Stepwise editing of a nanobody against an Ignicoccus protein

The target was the Nitrosopumilus output domain-containing protein from Ignicoccus, with the sequence: MPKYPDFLRQVFNVVIAEHQNEIGSRLASDLRRMVWTAESKFKFNSFEVEDPREGLKKYFETEFAEVLKLLKPYKNVVEDLIEKVEEYYGKELAEILREKYKKIVSKEN

The starting binder was a nanobody, numbered sequentially along the chain: QVQLQESGGGLVQAGGSLRLSCAVSGITFSELQLYWYRQAPGKQRELVAIIYTDGSTKYADSAKGRFTISRDNTKNTVYLQMDNLKPEDTAVYYCNASNPYGSYWGQGTQVTVSS

Structure prediction before any mutation:
Amino acid sequence: MPKYPDFLRQVFNVVIAEHQNEIGSRLASDLRRMVWTAESKFKFNSFEVEDPREGLKKYFETEFAEVLKLLKPYKNVVEDLIEKVEEYYGKELAEILREKYKKIVSKEN
Amino acid sequence: QVQLQESGGGLVQAGGSLRLSCAVSGITFSELQLYWYRQAPGKQRELVAIIYTDGSTKYADSAKGRFTISRDNTKNTVYLQMDNLKPEDTAVYYCNASNPYGSYWGQGTQVTVSS
Repeated sequence: MPKYPDFLRQVFNVVIAEHQNEIGSRLASDLRRMVWTAESKFKFNSFEVEDPREGLKKYFETEFAEVLKLLKPYKNVVEDLIEKVEEYYGKELAEILREKYKKIVSKEN
Repeated sequence: QVQLQESGGGLVQAGGSLRLSCAVSGITFSELQLYWYRQAPGKQRELVAIIYTDGSTKYADSAKGRFTISRDNTKNTVYLQMDNLKPEDTAVYYCNASNPYGSYWGQGTQVTVSS
């Protein structure tokens, strides 16, 4: 069975589908493709990481960060994703994602 | 509705070769990114090779120089050519396909390399 990144992408795709009317079909499609690409890069880059939780932390800080940059104006979408990450992966990983998003948003200010 | 069927596994002597095939149906094959994974007894599943939609490839270090992933979009089939096989290549090999919307797995095919 796939490990954390595959399940996270499924969760993300559900969140994007729920918000598609708000963000529009073009951005939704672009986000799905970007997460798909990020997952592929992460899978090869994570061969050396044996702890799935450390792997997801690194993923949130690297490949997935580019997805979060596109979501800067869509705080409600990111909050829904964080809520689902907390539900499925626990509070620690949800807070790592929240802190990464905060940093991304604050860089424009 | 999406089906991945692996074939080509079996018992082979060290130094030998096998070609695995994975036939894909129920989805647009040309839009898929395709993977081979393997899992040895008592170990975690590991990625062996990727072939992208544009035909470019990447390999795990353990596979480089010995294994070749390829795809035939006219036959909706991805292949893993495994040359110079070693006992440590013994594993169940899994075909995996993905697109932006999902990820799909085969049931696996056993490869056993005897010394």

All structures and outcomes described here were predicted computationally, and none was tested by experiment.

Step 1 made the edit D54→G in the binder's CDR2, where the aspartate had no consistent contact with the target. In a word, the predicted effect was neutral. The glycine made no consistent contact either, which suggested that the position contributed little to the interface. The starting design remained the reference, the best design so far and the basis for the next edit.

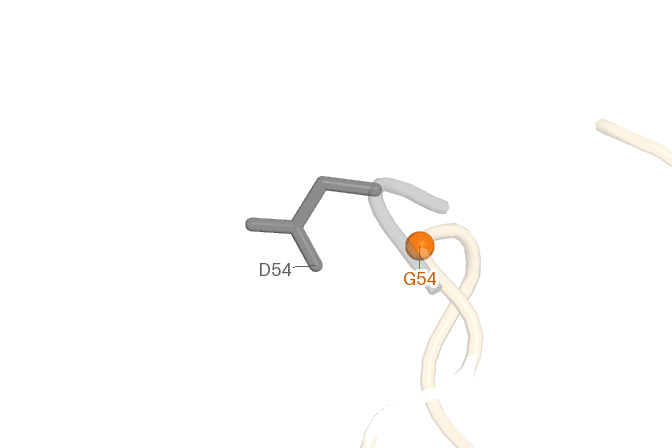
Binder edit D54→G, with the old side chain in gray and the new in orange; target residues, blue in the close-ups, were too distant to draw here. In every panel, a dashed line is a polar contact in that particular model; the text follows the consensus of the predictions, so the two can differ.

Step 2 introduced Y52→E in CDR2, replacing a tyrosine that only grazed target S40. The predicted affinity exceeded that of the reference. E52 lay against target F44, so the more flexible glutamate may have fitted beside that ring better than tyrosine had, perhaps through its methylene groups. The edit was carried forward.

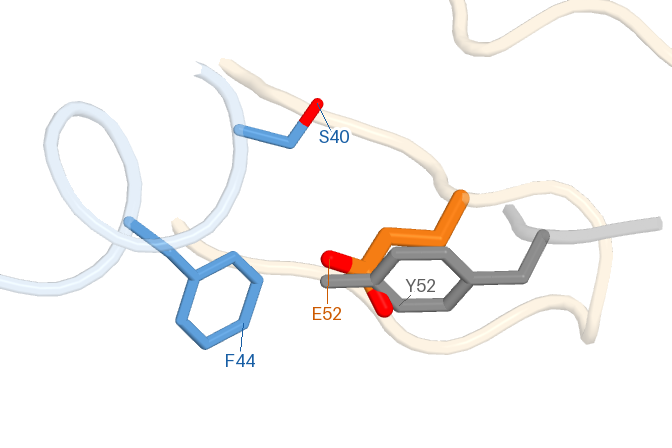
Binder edit Y52→E with target S40 and F44.

Step 3 tested G102→F in CDR3, where the glycine backbone formed a hydrogen bond with target R9. The modelled interface was about as favorable as that of the reference. F102 only brushed R9, but hydrogen bonds appeared from binder E52 to target S40 and from the binder N99 backbone to target W36. These gains may have offset the lost bond. The edit was not kept.

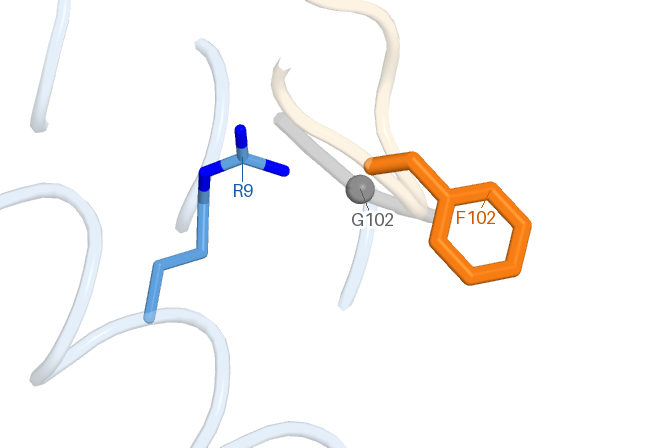
Binder edit G102→F with target R9.

Step 4 made T57→G in CDR2, removing a threonine in marginal contact with target F44. Binding was expected to stay level with the reference. G57 had no persistent target contact, and the threonine had presumably added little. The reference was unchanged.

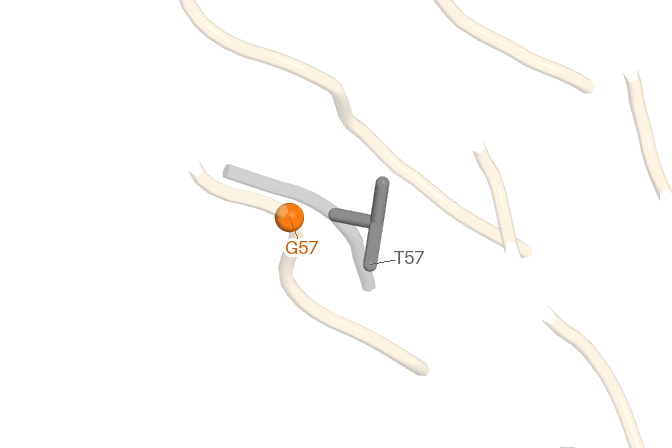
Binder edit T57→G, with no target residue near enough to draw.

Step 5 combined K58→I in CDR2 with G102→E in CDR3. The lysine had lain against target F44 and F47 and hydrogen-bonded to the F44 backbone, while the glycine backbone had bonded to target R9. Against the reference, the pair was predicted to leave a far poorer binder. The variant could not be placed reliably on the target, so its contacts were unknown. Isoleucine lacks the reach and the hydrogen-bonding amino group of lysine, a plausible cause, but the effects of the two edits could not be separated. Both were discarded.

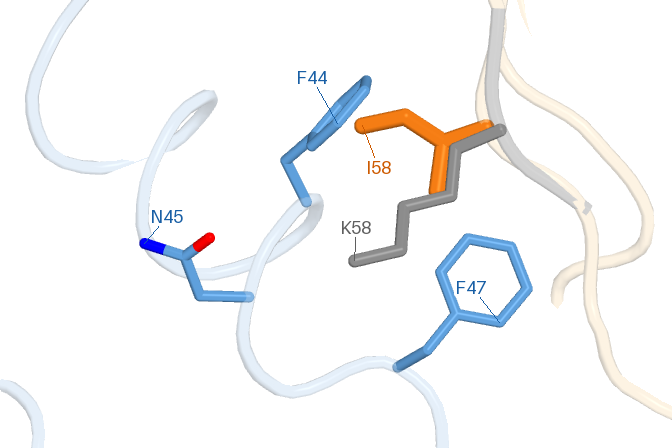
Binder edit K58→I, overlaid on the earlier design's pose, with target F44, N45 and F47.

Step 6 introduced Y59→G in CDR2, where the tyrosine made only glancing contact with target F47. The edit was an improvement for predicted binding. G59 still only skimmed F47, but elsewhere binder Q33 settled against target S40 and binder D61 against target E48. Removing the ring may have let the surrounding residues adjust, although the contacts at position 59 itself did not explain the gain. This variant became the reference.

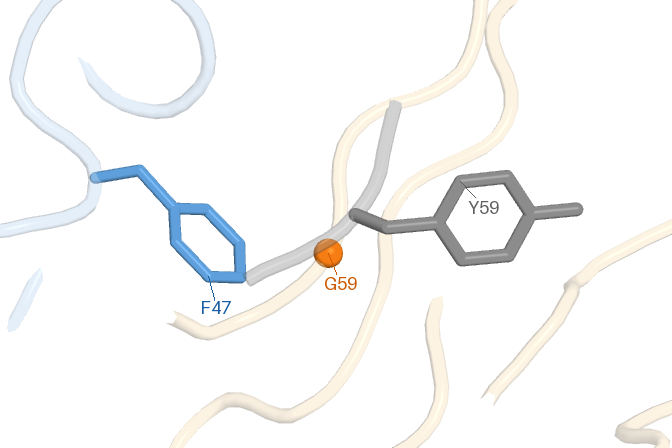
Binder edit Y59→G with target F47.

Step 7 paired G102→S with S103→K in CDR3. The glycine backbone had bonded to target R9, which S103 touched lightly. The predicted result was much worse. S102 lost the backbone bond, and K103 formed a salt bridge with target D6 and a hydrogen bond to its backbone, but also brought a positive charge close to R9. Binder E52 gained a hydrogen bond to target S40, and binder Q33 exchanged its packing there for a hydrogen bond. Repulsion and lost bonding at R9 may have outweighed these additions, though neither edit was tested alone. Neither was kept.

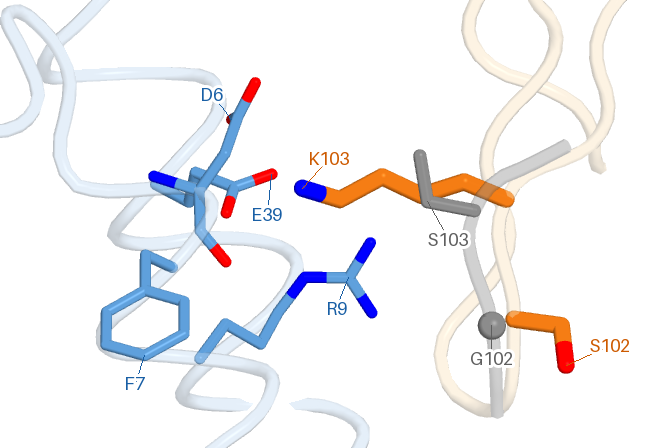
Binder edits S103→K and G102→S with target D6, F7, R9 and E39.

Step 8 combined Q33→H in CDR1 with S56→I in CDR2. The glutamine had rested against target W36 and S40, and the serine against target F44. The computed affinity surpassed that of the reference. H33 packed against W36 and I56 against F44. Binder L47 now met target K43, binder E52 bonded to S40, and binder K58 formed a salt bridge with target E48, which lost its contact with the like-charged binder D61. A ring beside tryptophan, a hydrophobic side chain beside phenylalanine and better charge pairing could all have helped, so the gain could not be assigned to either edit. Both were carried forward.

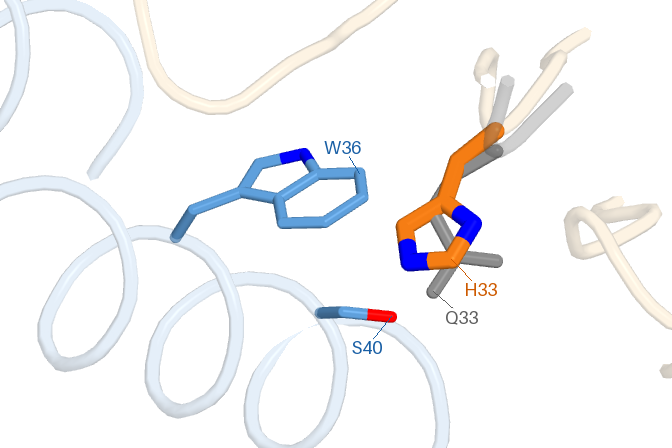
Binder edit Q33→H with target W36 and S40.

Step 9 tested Y101→Q in CDR3, where the tyrosine lay against target R32. The interface was predicted to be roughly as good as that of the reference. Q101 only grazed target R9 and N13, and the hydrogen bonds from binder E52 to target S40 and from the binder P100 backbone to N13 disappeared. Those bonds and the tyrosine ring thus appeared dispensable in this setting. The reference retained Y101.

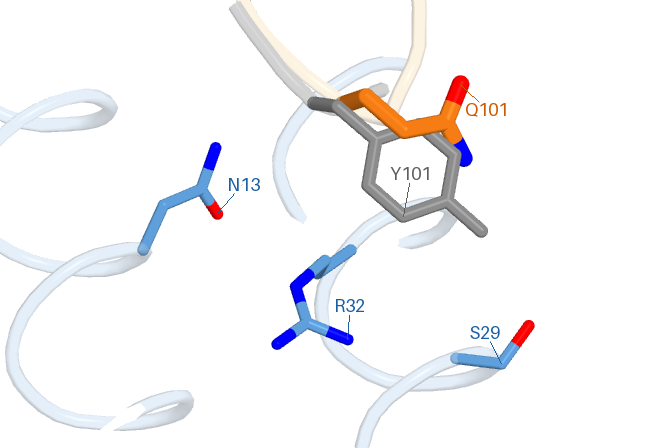
Binder edit Y101→Q with target N13, S29 and R32.

Step 10 made N96→Y in CDR3, replacing an asparagine in faint contact with target D6 and K43. Binding was expected to decrease relative to the reference. Y96 brushed target D6, R9, E39 and K43 without packing firmly, and R9 gained a hydrogen bond to binder S103 while losing its bond to the binder P100 backbone. The bulky ring probably suited this charged patch poorly and disturbed the loop's hold on R9. The edit was dropped.

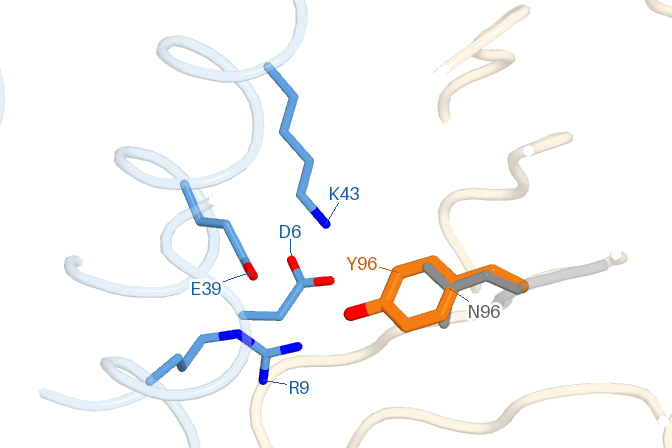
Binder edit N96→Y with target D6, R9, E39 and K43.

Step 11 introduced K58→W in CDR2. The lysine had packed against target F44 and F47, bonded to the F44 backbone and paired with target E48. Compared with the reference, the variant was predicted to be a much weaker binder, and no dependable bound arrangement emerged. Lysine can offer an aliphatic stem to aromatic rings and a charged tip to an acid, a combination that tryptophan lacks. This single edit pointed to the importance of K58 and was consistent with step 5. The lysine was retained.

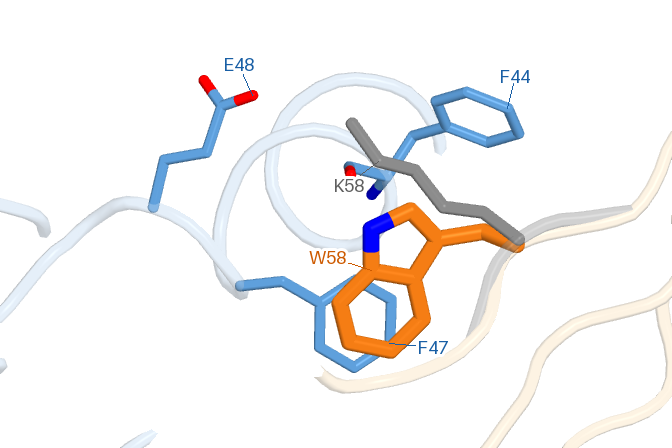
Binder edit K58→W, overlaid on the earlier design's pose, with target F44, F47 and E48.

Step 12 tested H33→T in CDR1, where the histidine rested on target W36. The edit was a setback for predicted binding. T33 made only slight contact with target W36 and S40, and binder E52 lost its hydrogen bond to S40. Threonine was probably too short to cover the tryptophan, which both histidine and glutamine had reached. H33 stayed in the reference.

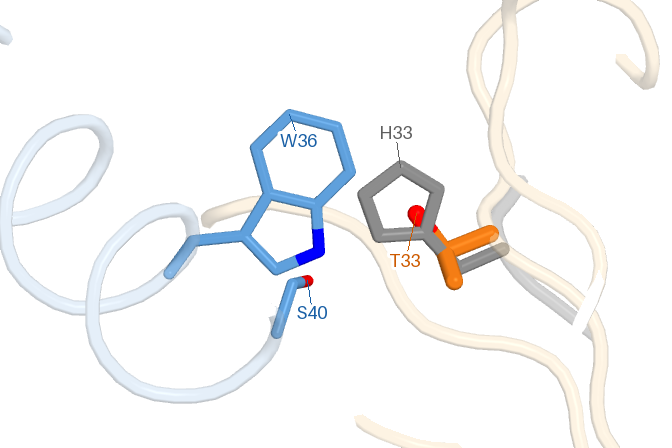
Binder edit H33→T with target W36 and S40.

Step 13 made Y35→N in CDR1, replacing a tyrosine that packed against target K43. Put briefly, the prediction was worse. N35 scarcely reached K43, and binder K58 lost its hydrogen bond to the backbone of target F44. The broad ring had likely given the target lysine a surface that a small amide could not supply. The edit was not adopted.

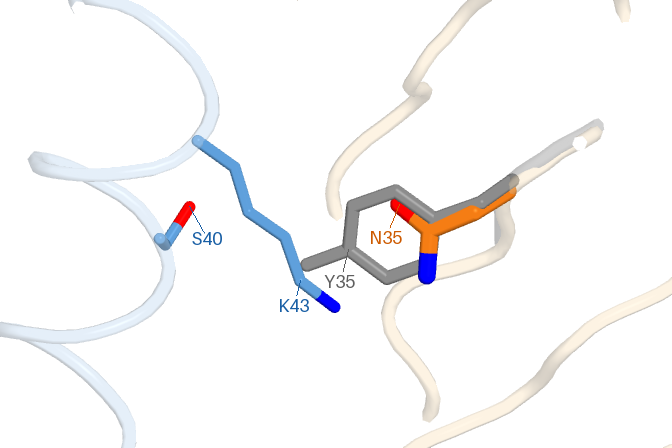
Binder edit Y35→N with target S40 and K43.

Step 14 introduced Y101→L in CDR3, again replacing the tyrosine that lay against target R32. The predicted affinity trailed that of the reference. L101 only skimmed target R9, N13 and R32. Binder P100 lost its packing against R32, binder E52 its bond to target S40, and binder K58 its salt bridge with target E48, which now lay near the like-charged binder D61. Because glutamine had been tolerated here, these wider changes were a likelier cause than loss of the ring alone. The reference was unchanged.

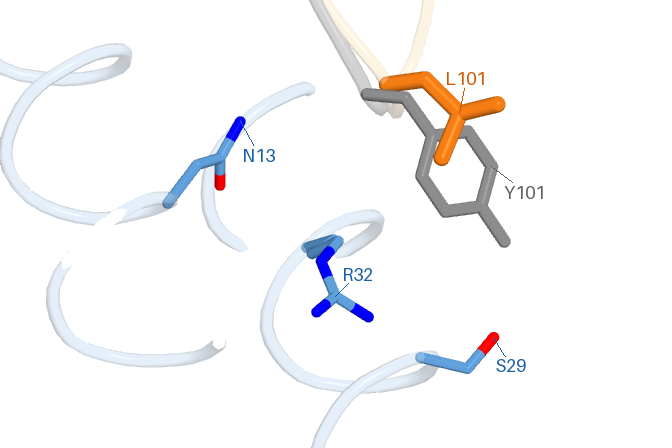
Binder edit Y101→L with target N13, S29 and R32.

Step 15 combined I56→Y in CDR2 with P100→R in CDR3. The isoleucine had contacted target F44, while the proline had nestled against target R32, R33 and W36, its backbone bonded to target R9 and N13. The modelled interface was far less favorable than that of the reference, and the binder's position was too uncertain for contacts to be read. An arginine among target arginines would probably be repelled, and removing proline could loosen the loop, but a contribution from the larger residue at 56 could not be excluded. Both edits were discarded.

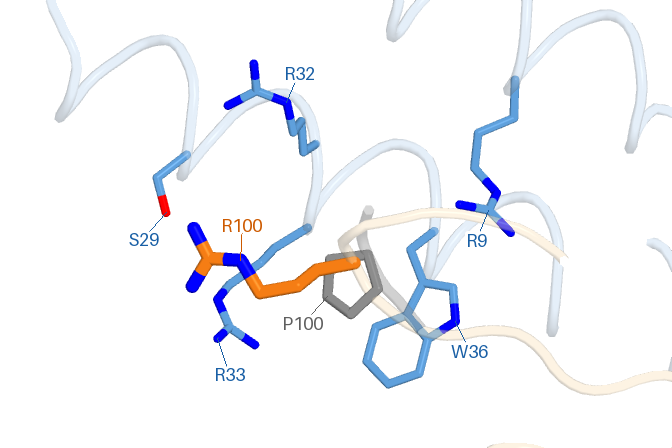
Binder edit P100→R, overlaid on the earlier design's pose, with target R9, S29, R32, R33 and W36.

Step 16 paired G59→L in CDR2 with N99→D in CDR3. The glycine had grazed target F47, and the asparagine backbone had bonded to target R9. Binding was expected to remain about level with the reference. L59 and D99 reproduced those contacts, although binder E52 lost its bond to target S40. A backbone bond can plausibly survive such a side-chain exchange, and glycine did not seem essential at 59, unless the two edits offset each other. Neither was kept.

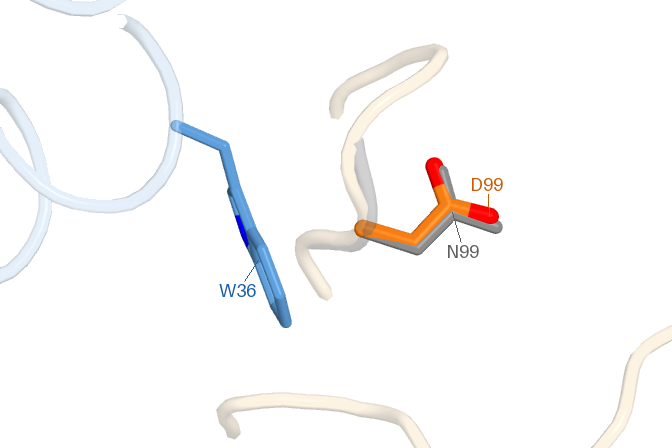
Binder edit N99→D with target W36.

The best design overall was that of step 8, which carried Q33→H, Y52→E, S56→I and Y59→G. It was predicted to bind far better than the starting nanobody, with a confidently modelled interface. Its sequence was: QVQLQESGGGLVQAGGSLRLSCAVSGITFSELHLYWYRQAPGKQRELVAIIETDGITKGADSAKGRFTISRDNTKNTVYLQMDNLKPEDTAVYYCNASNPYGSYWGQGTQVTVSS

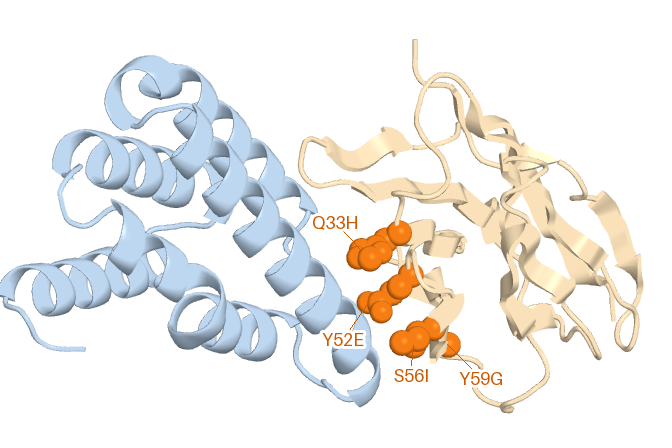
The final complex, with the target in pale blue, the binder in pale orange and the side chains that differ from the start as orange spheres.

Taken together, the predictions favored a binder that covered the target's aromatic residues and respected the charges around them. Target F44 and F47 were engaged by binder L47, I50, E52, I56, K58 and A60. Here the predictions favored lysine at 58, which also paired with target E48, glutamate over tyrosine at 52, and a residue smaller than tyrosine at 59. Isoleucine at 56 was supported only together with histidine at 33. Binder position 33 appeared to need enough reach to pack against target W36, and position 35 a broad side chain such as tyrosine against target K43, which also bonded to binder Y37.

In CDR3, the predictions favored keeping P100 against target R32, R33 and W36, with the loop backbone bonded to target R9. Binder positions 54 and 57 tolerated glycine, and 101 tolerated glutamine but not leucine. The changes to avoid were replacing K58, shortening the side chain at 33 or 35, placing a bulky ring at 96 and, on the evidence of paired edits only, adding positive charge at 100 or 103 beside the target's arginines.